The target is a putative transcriptional regulator from Bacteroidota, possibly a single domain of it.

Target sequence: MNYLGTRLRELREEKELLLRQLAATLEIDTALLSKIERGDRRANRDLVEKAGIALSAKKDELIILWLADKIDDAIEGEPLAEQALKLIESKKQ

Starting minibinder: QSSLSEEELKKWSKKDIKKLAEDLAYDEAQHAKRKGGFEENFEDALEIALDTRKRMEEAGSEDVWSEDDLEEFTRREFEKALAQ

Predicted starting complex, target first:
């Protein structure tokens, strides 16, 4: 899944910002931003926080999506993932 | 995390540079529709694509597209995006 990258592109396009413009604001090269938005590379936390400010995202929205991507990556192709997630959620009642 | 590393670029293929060129061409075409300057916007997209191609070549990628083919592809994508 590519929750963060999809949302980054939506917000950027909503503001009519070019890849090169957002990349300049985030101080990263344009090719890296393109790859992050496509989900072919994961951003680090600092970049996600900067992007949230630059795009005026709702508080914590992008970090939550970034975490969802990390969880999806960890459980990719794992048939017991649902049971493990249920165990974790049951402890948080 | 500010740029693609040489190790990452060495692994890039024609597929990767095509995806980048598609994204750039689309963006710059939309910008040109809003603000004008069609050739300038095409050249901006192409400049970034060609710079990345050069970085792929310098990193030792075995699947580097020629400058002419990349330009032709980028222009085709730019013109396609303009027609939408």
């Amino acid at each position: 899944m590519n929750y963060l990258g999809t949302r980054l592109r939506e917000l950027r396009e909503e503001k009519e910002l070019l890849l090169r413009q957002l990349a300049a604001t985030l101080e990263i090269d344009t090719a890296l931003l393109s790859k992050i938005e496509r989900g072919d590379r994961r951003a680090n936390r600092d970049l996600v926080e900067k992007a949230g400010i630059a795009l005026s995202a709702k508080k914590d929205e992008l970090i939550i999506l970034w975490l969802a991507d990390k969880i999806d990556d960890a459980i990719e192709g794992e048939p017991l993932a649902e049971q493990a997630l249920k165990l974790i959620e049951s402890k948080k009642q | 995390q500010s740029s693609l590393s040489e190790e990452e670029l060495k692994k890039w293929s024609k597929k990767d540079i095509k995806k980048l060129a598609e994204d750039l061409a689309y963006d710059e075409a939309q910008h040109a529709k809003r603000k004008g300057g069609f050739e300038e916007n095409f050249e901006d997209a192409l400049e970034i694509a060609l710079d990345t191609r050069k970085r792929m070549e310098e990193a030792g990628s075995e699947d580097v597209w020629s400058e002419d083919d990349l330009e032709e592809f980028t222009r085709r994508e730019f013109e396609k995006a303009l027609a939408q």

All structures here are computer models, and every verdict on binding is a prediction drawn from them, not a measurement.

## Trial 1: Positions 28 and 55

Changing the binder's glutamate 28 to lysine and arginine 55 to threonine ranked far lower than the starting design. Glu28 had formed a salt bridge with the target's Arg20, and Arg55 with the target's Asp29. The variant could not be placed reliably, plausibly because lysine brought like charges together while threonine offered no charge at all. The starting design remained the current lead.

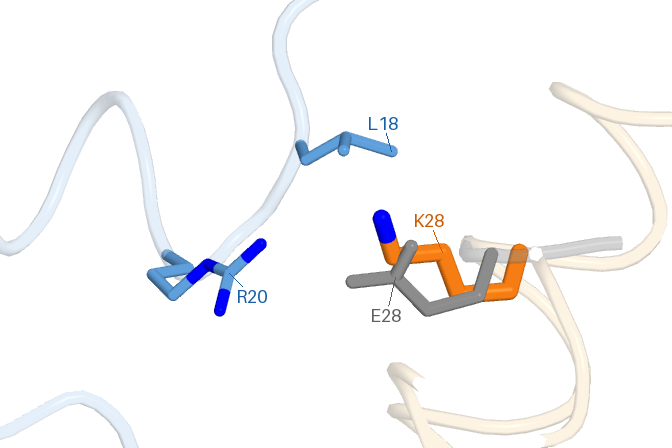
Glutamate 28 to lysine beside the target's Leu18 and Arg20, with the old side chain gray, the new one orange and target residues blue. These views use one predicted model apiece and draw its polar contacts as dashes; the text goes by what most predictions agree on, which may be fewer bonds.

## Trial 2: Positions 20 and 48

With leucine 20 changed to aspartate and isoleucine 48 to valine, the modelled interface deteriorated sharply, and no dependable binding arrangement emerged. Leu20 had rested against the target's Ala31, and Ile48 against its Arg20 and Thr30. Burying a charge is costly and valine has less reach, so either change could have spoiled these nonpolar contacts.

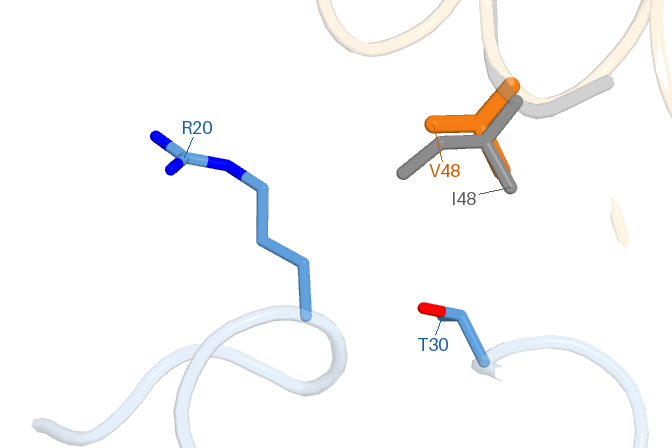
Isoleucine 48 to valine, overlaid on the earlier pose, with the target's Arg20 and Thr30.

## Trial 3: Positions 1 and 24

Glutamine 1 to arginine, together with leucine 24 to methionine, was expected to hurt. Gln1 had hydrogen-bonded to the target backbone at Arg42 and Asn44 and lain against Ala43 and Asn44, whereas arginine only grazed the target's Glu27. Methionine fitted more closely than leucine against the target's Leu19 and Thr30, but losing the anchor at the binder's tip probably outweighed that gain.

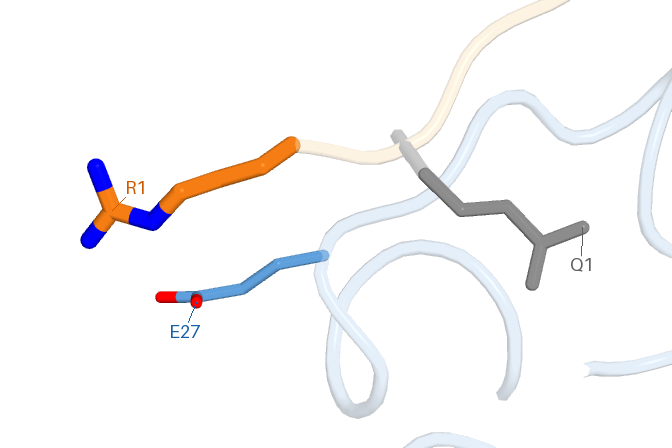
Glutamine 1 to arginine near the target's Glu27, with the old binder overlaid on the new pose.

## Trial 4: Positions 19 and 27

A variant changing lysine 19 to glutamate and aspartate 27 to leucine was expected to be a much weaker binder. Lys19 had contacted the target's Arg38 and paired with its Asp40. Asp27 had paired with the target's Arg12, nestled against Leu18 and Leu19, and hydrogen-bonded to the Leu19 backbone. Leucine can fill neither polar role, which may explain why the complex had no convincing model, though the position 19 change was not tested separately.

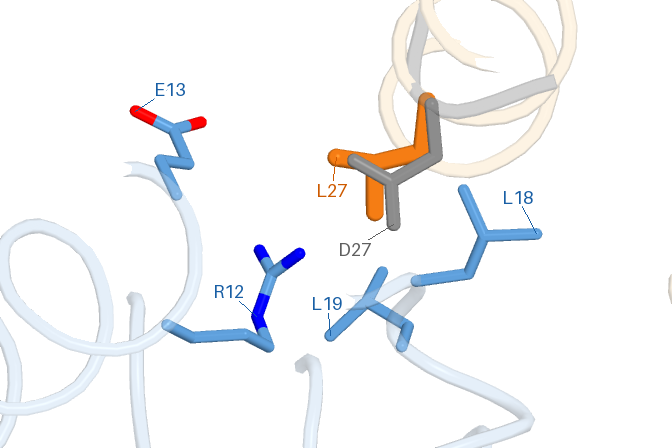
Aspartate 27 to leucine, superimposed on the earlier pose, among the target's Arg12, Glu13, Leu18 and Leu19.

## Trial 5: Positions 23 and 28

Aspartate 23 to asparagine and glutamate 28 to arginine sent the design far down the ranking, with its position on the target uncertain. Asp23 had formed salt bridges with the target's Arg9 and Arg38 and a hydrogen bond with Ser34. Asparagine keeps that shape without the charge, while arginine at 28 would face the target's Arg20. Both changes probably suited this positive surface poorly.

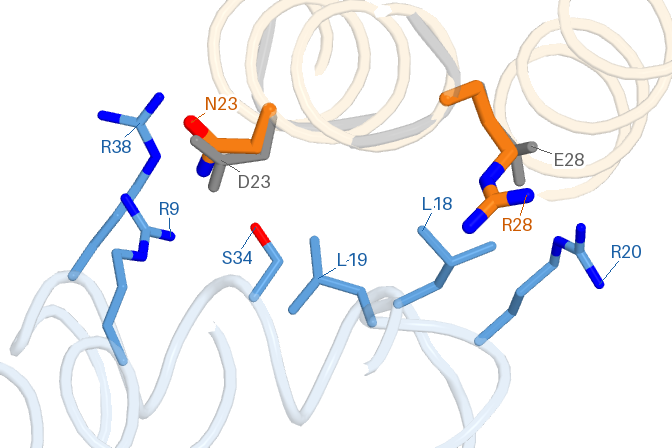
Glutamate 28 to arginine and aspartate 23 to asparagine on the earlier pose, with target residues including Arg9, Arg20, Ser34 and Arg38.

## Trial 6: Positions 4 and 28

Pairing leucine 4 to proline with glutamate 28 to lysine was expected to hurt badly. Leu4 had covered the target's Ala31 and Leu32, and proline is shorter and constrains the backbone. The variant found no trustworthy placement, like the earlier ones with a positive residue at 28. That pattern suggested repulsion from the target's Arg20, although each had carried a second change.

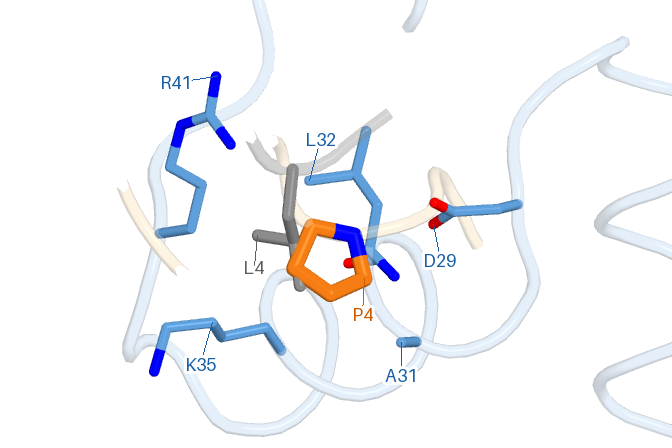
Leucine 4 to proline, set on the earlier pose, near the target's Asp29, Ala31, Leu32, Lys35 and Arg41.

## Trial 7: Positions 8 and 12

When glutamate 8 went to aspartate and tryptophan 12 to tyrosine, the design ranked much lower. Glu8 had formed a salt bridge with the target's Arg41, and Trp12 had leaned against its Lys35. Both replacements keep the general chemistry but are smaller, so lost reach may have mattered. The model was too uncertain to show new contacts.

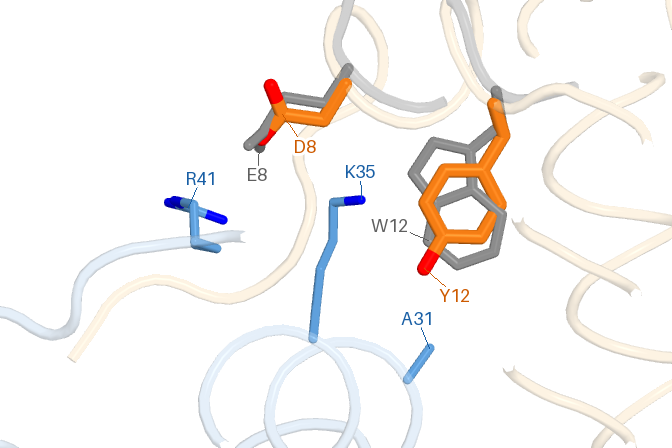
Tryptophan 12 to tyrosine and glutamate 8 to aspartate, overlaid on the earlier pose, with the target's Ala31, Lys35 and Arg41.

## Trial 8: Positions 2 and 44

The modelled interface deteriorated severely with serine 2 changed to isoleucine and aspartate 44 to tryptophan. Ser2 had shared a backbone hydrogen bond with the target's Asp29, and Asp44 had paired with its Arg20. Bulky hydrophobic residues may have crowded these polar sites, but without a credible model of the complex that remained a guess.

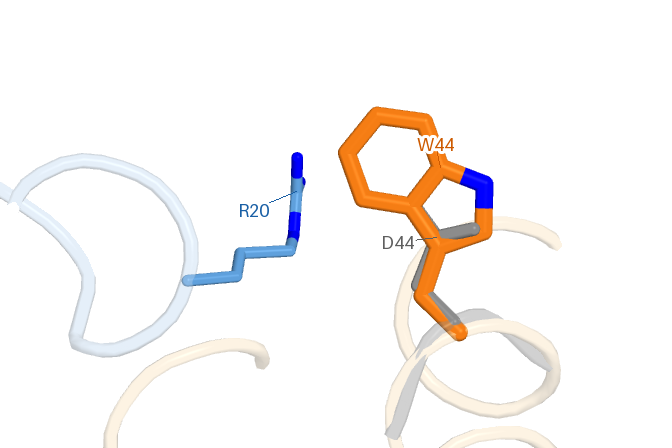
Aspartate 44 to tryptophan, placed on the earlier pose, beside the target's Arg20.

## Trial 9: Positions 23 and 34

Aspartate 23 to serine, combined with arginine 34 to lysine, gave a design expected to be a far weaker binder. Serine lost the links to the target's Arg9, Ser34 and Arg38, keeping only glancing contact nearby. The binder's Arg34 had held the target's Glu16 through a salt bridge and a hydrogen bond to its backbone, but lysine hardly reached it. Both losses probably contributed.

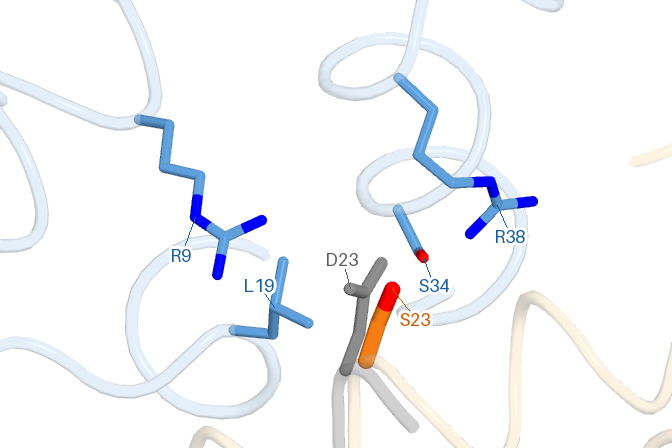
Aspartate 23 to serine among the target's Arg9, Leu19, Ser34 and Arg38.

## Trial 10: Positions 12 and 17

Tryptophan 12 to tyrosine with isoleucine 17 to valine left the ranking essentially unchanged, so the current lead stayed. Tyrosine still lay against the target's Lys35, and neither residue at 17 made steady target contact, though the binder's Leu4 slipped off the target's Ala31. Since tyrosine was tolerated here, shortening Glu8 became the likelier explanation for trial 7.

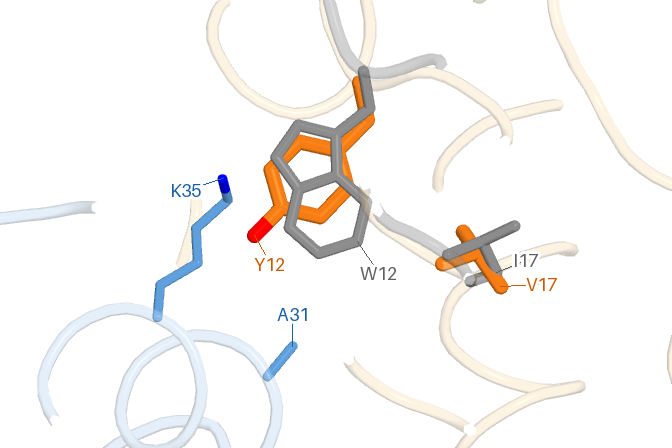
Tryptophan 12 to tyrosine and isoleucine 17 to valine, with the target's Ala31 and Lys35.

## Trial 11: Positions 3 and 19

Changing serine 3 to asparagine and lysine 19 to aspartate improved the modelled interface. Serine had only brushed the target, whereas asparagine settled against its Ile28 and Asp29 and hydrogen-bonded to the Asp29 backbone. Asp19 kept the existing contacts with the target's Arg38 and added a salt bridge to it, at the price of facing like charge at Asp40, the lysine's former partner. The binder's Asp16 also fitted closer to the target's Lys35.

Either change might have driven the gain, and both were carried forward in the current lead. The tolerance of an acid at 19 also cast more suspicion on Leu27 in trial 4.

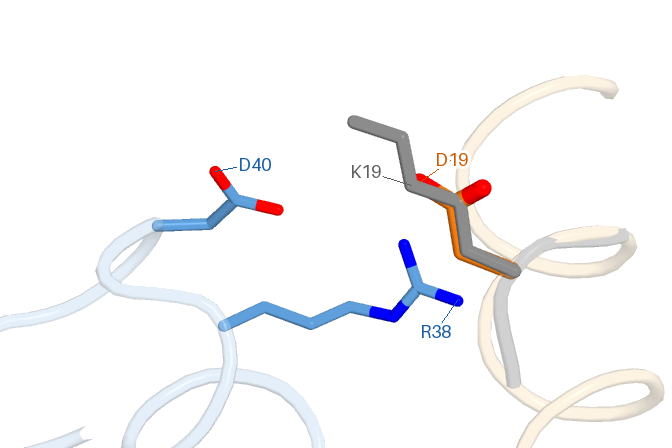
Lysine 19 to aspartate beside the target's Arg38 and Asp40.

## Trial 12: Positions 20 and 28

Leucine 20 to arginine plus glutamate 28 to tyrosine ranked far below the current lead and could not be positioned with confidence. Leu20 had sat against the target's Ala31, a small nonpolar residue unlikely to welcome either charge. Tyrosine, meanwhile, could not replace Glu28's salt bridge to the target's Arg20.

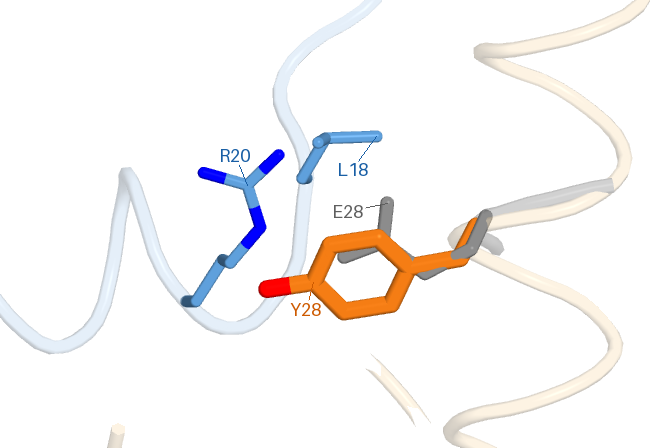
Glutamate 28 to tyrosine, superimposed on the earlier pose, near the target's Leu18 and Arg20.

## Trial 13: Positions 1 and 31

Glutamine 1 to leucine and histidine 31 to isoleucine were together expected to hurt substantially. In the current lead, Gln1 tucked against the target's Ile28, Ala43, Asn44 and Leu47 and hydrogen-bonded to the Asn44 backbone. Leucine lost that bond and merely skimmed the surface. Isoleucine preserved histidine's contact with the target's Leu18, so position 1 looked the likelier cause.

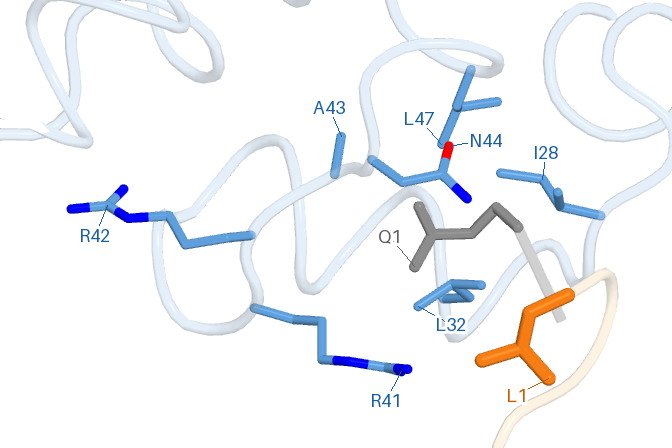
Glutamine 1 to leucine, with target residues including Ile28, Ala43, Asn44 and Leu47.

## Trial 14: Positions 31 and 44

With histidine 31 and aspartate 44 each changed to glutamate, the design was expected to be a stronger binder. Glu31 touched the target's Leu18 as histidine had, while Glu44 lay against the target's Arg20 without aspartate's salt bridge. These contacts did not readily explain the gain, though glutamate favors helices more than aspartate does, and extra negative charge may suit this arginine-rich face. Both changes joined the current lead.

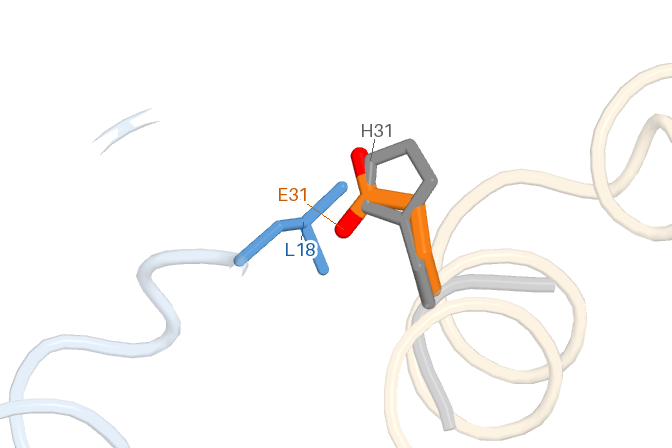
Histidine 31 to glutamate next to the target's Leu18.

## Trial 15: Positions 23 and 55

Aspartate 23 to alanine and arginine 55 to methionine lowered the ranking. Alanine gave up the salt bridges to the target's Arg9 and Arg38 and the hydrogen bond to its Ser34, while methionine lost the pairing with the target's Asp29. Contacts elsewhere shifted both ways, with the binder's Trp12 reaching the target's Ala31 as Leu4 left it. The missing charge pairs seemed the likeliest cost.

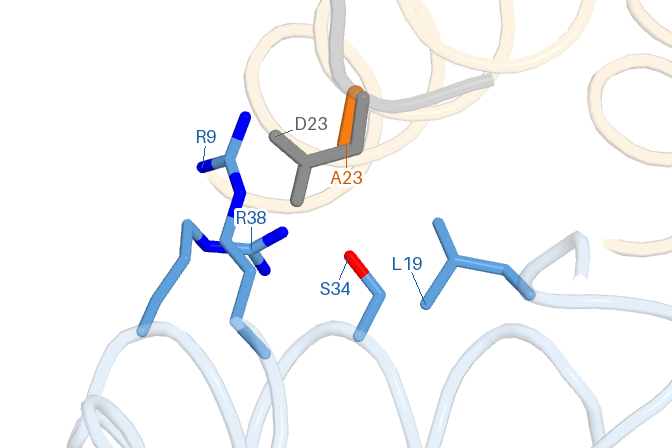
Aspartate 23 to alanine, surrounded by the target's Arg9, Leu19, Ser34 and Arg38.

## Trial 16: Positions 8 and 27

Changing glutamate 8 to lysine and aspartate 27 to asparagine made the modelled interface deteriorate markedly. Lys8 put positive charge beside the target's Arg41, where a salt bridge had been. Asn27 kept the contacts with the target's Leu18 and Leu19, including the backbone hydrogen bond, and escaped the like charge of Glu13, but lost the salt bridge to Arg12. Shape and hydrogen bonding apparently could not make up for the altered charges.

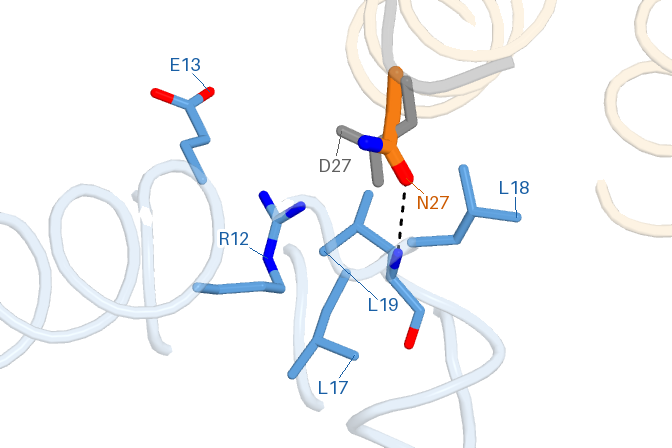
Aspartate 27 to asparagine with the target's Arg12, Glu13, Leu17, Leu18 and Leu19.

## Trial 17: Positions 3 and 8

The combination of asparagine 3 to arginine and glutamate 8 to glutamine was expected to hurt. Arg3 still touched the target's Asp29 but lost the hydrogen bond to its backbone and the contact with Ile28. Gln8 traded the salt bridge with the target's Arg41 for a hydrogen bond and close contact. The binder's tip also rearranged, with Gln1 leaving the target's Ile28 and Leu47, so a looser fit there may have added to the cost.

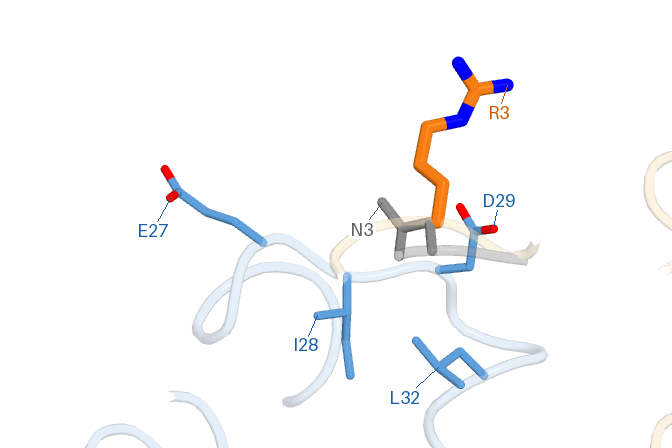
Asparagine 3 to arginine near the target's Glu27, Ile28, Asp29 and Leu32.

## Trial 18: Positions 3 and 31

Asparagine 3 to glutamate, with glutamate 31 returned to histidine, ranked far lower and yielded no reliable complex. Asn3 had fitted against the target's Ile28 and Asp29, and Glu31 against its Leu18. Because earlier leads had accommodated His31, suspicion fell mainly on Glu3, which would bring negative charge toward the target's Asp29.

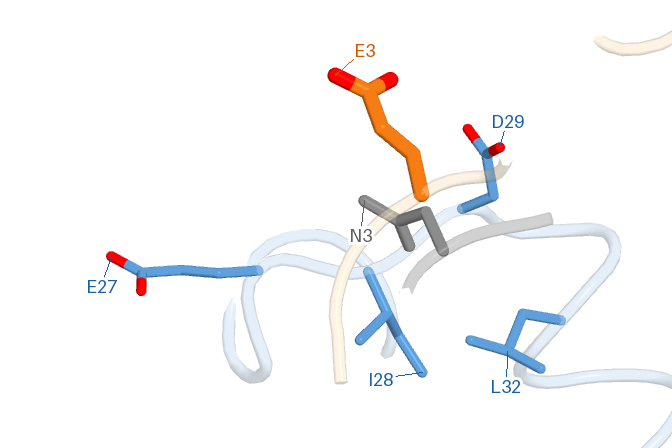
Asparagine 3 to glutamate, overlaid on the earlier pose, near the target's Glu27, Ile28, Asp29 and Leu32.

## What this target wants

The best design came from trial 14 and ranked far higher than the start, with a confidently predicted interface. It carried serine 3 to asparagine, lysine 19 to aspartate, histidine 31 to glutamate and aspartate 44 to glutamate.

Final sequence: QSNLSEEELKKWSKKDIKDLAEDLAYDEAQEAKRKGGFEENFEEALEIALDTRKRMEEAGSEDVWSEDDLEEFTRREFEKALAQ

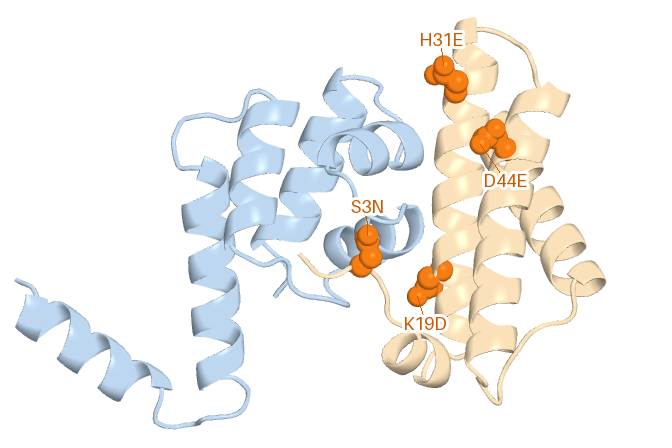
The final complex, with the target pale blue, the binder pale orange and the side chains that differ from the start as orange spheres.

The predictions favor an acidic binder helix laid across the target's positive residues. The binder's Asp23 met the target's Arg9 and Arg38, its Asp27 met Arg12, and its Glu28 met Arg20. In support, the binder's Asp19 and Glu22 paired with the target's Arg38, and its Asp16 with Lys35. On a neighboring helix, Glu8 reached the target's Arg41 and appeared to need both length and charge.

At the binder's tip, the models favor neutral amides, Gln1 and Asn3, that fit closely and hydrogen-bond to the target backbone. They also favor keeping hydrophobic Leu4, Leu20 and Ile48 against the target's Thr30 to Leu32 stretch, and an aromatic residue at 12 against its Lys35. Near the target's acidic Glu16 and Asp29, the preferred design kept arginines at binder positions 34 and 55.

Because changes came in pairs, these preferences are inferences. They argue against removing the negative charge at binder positions 8, 23, 27 or 28, putting a charge at 3 or 20, or giving up the glutamine at position 1.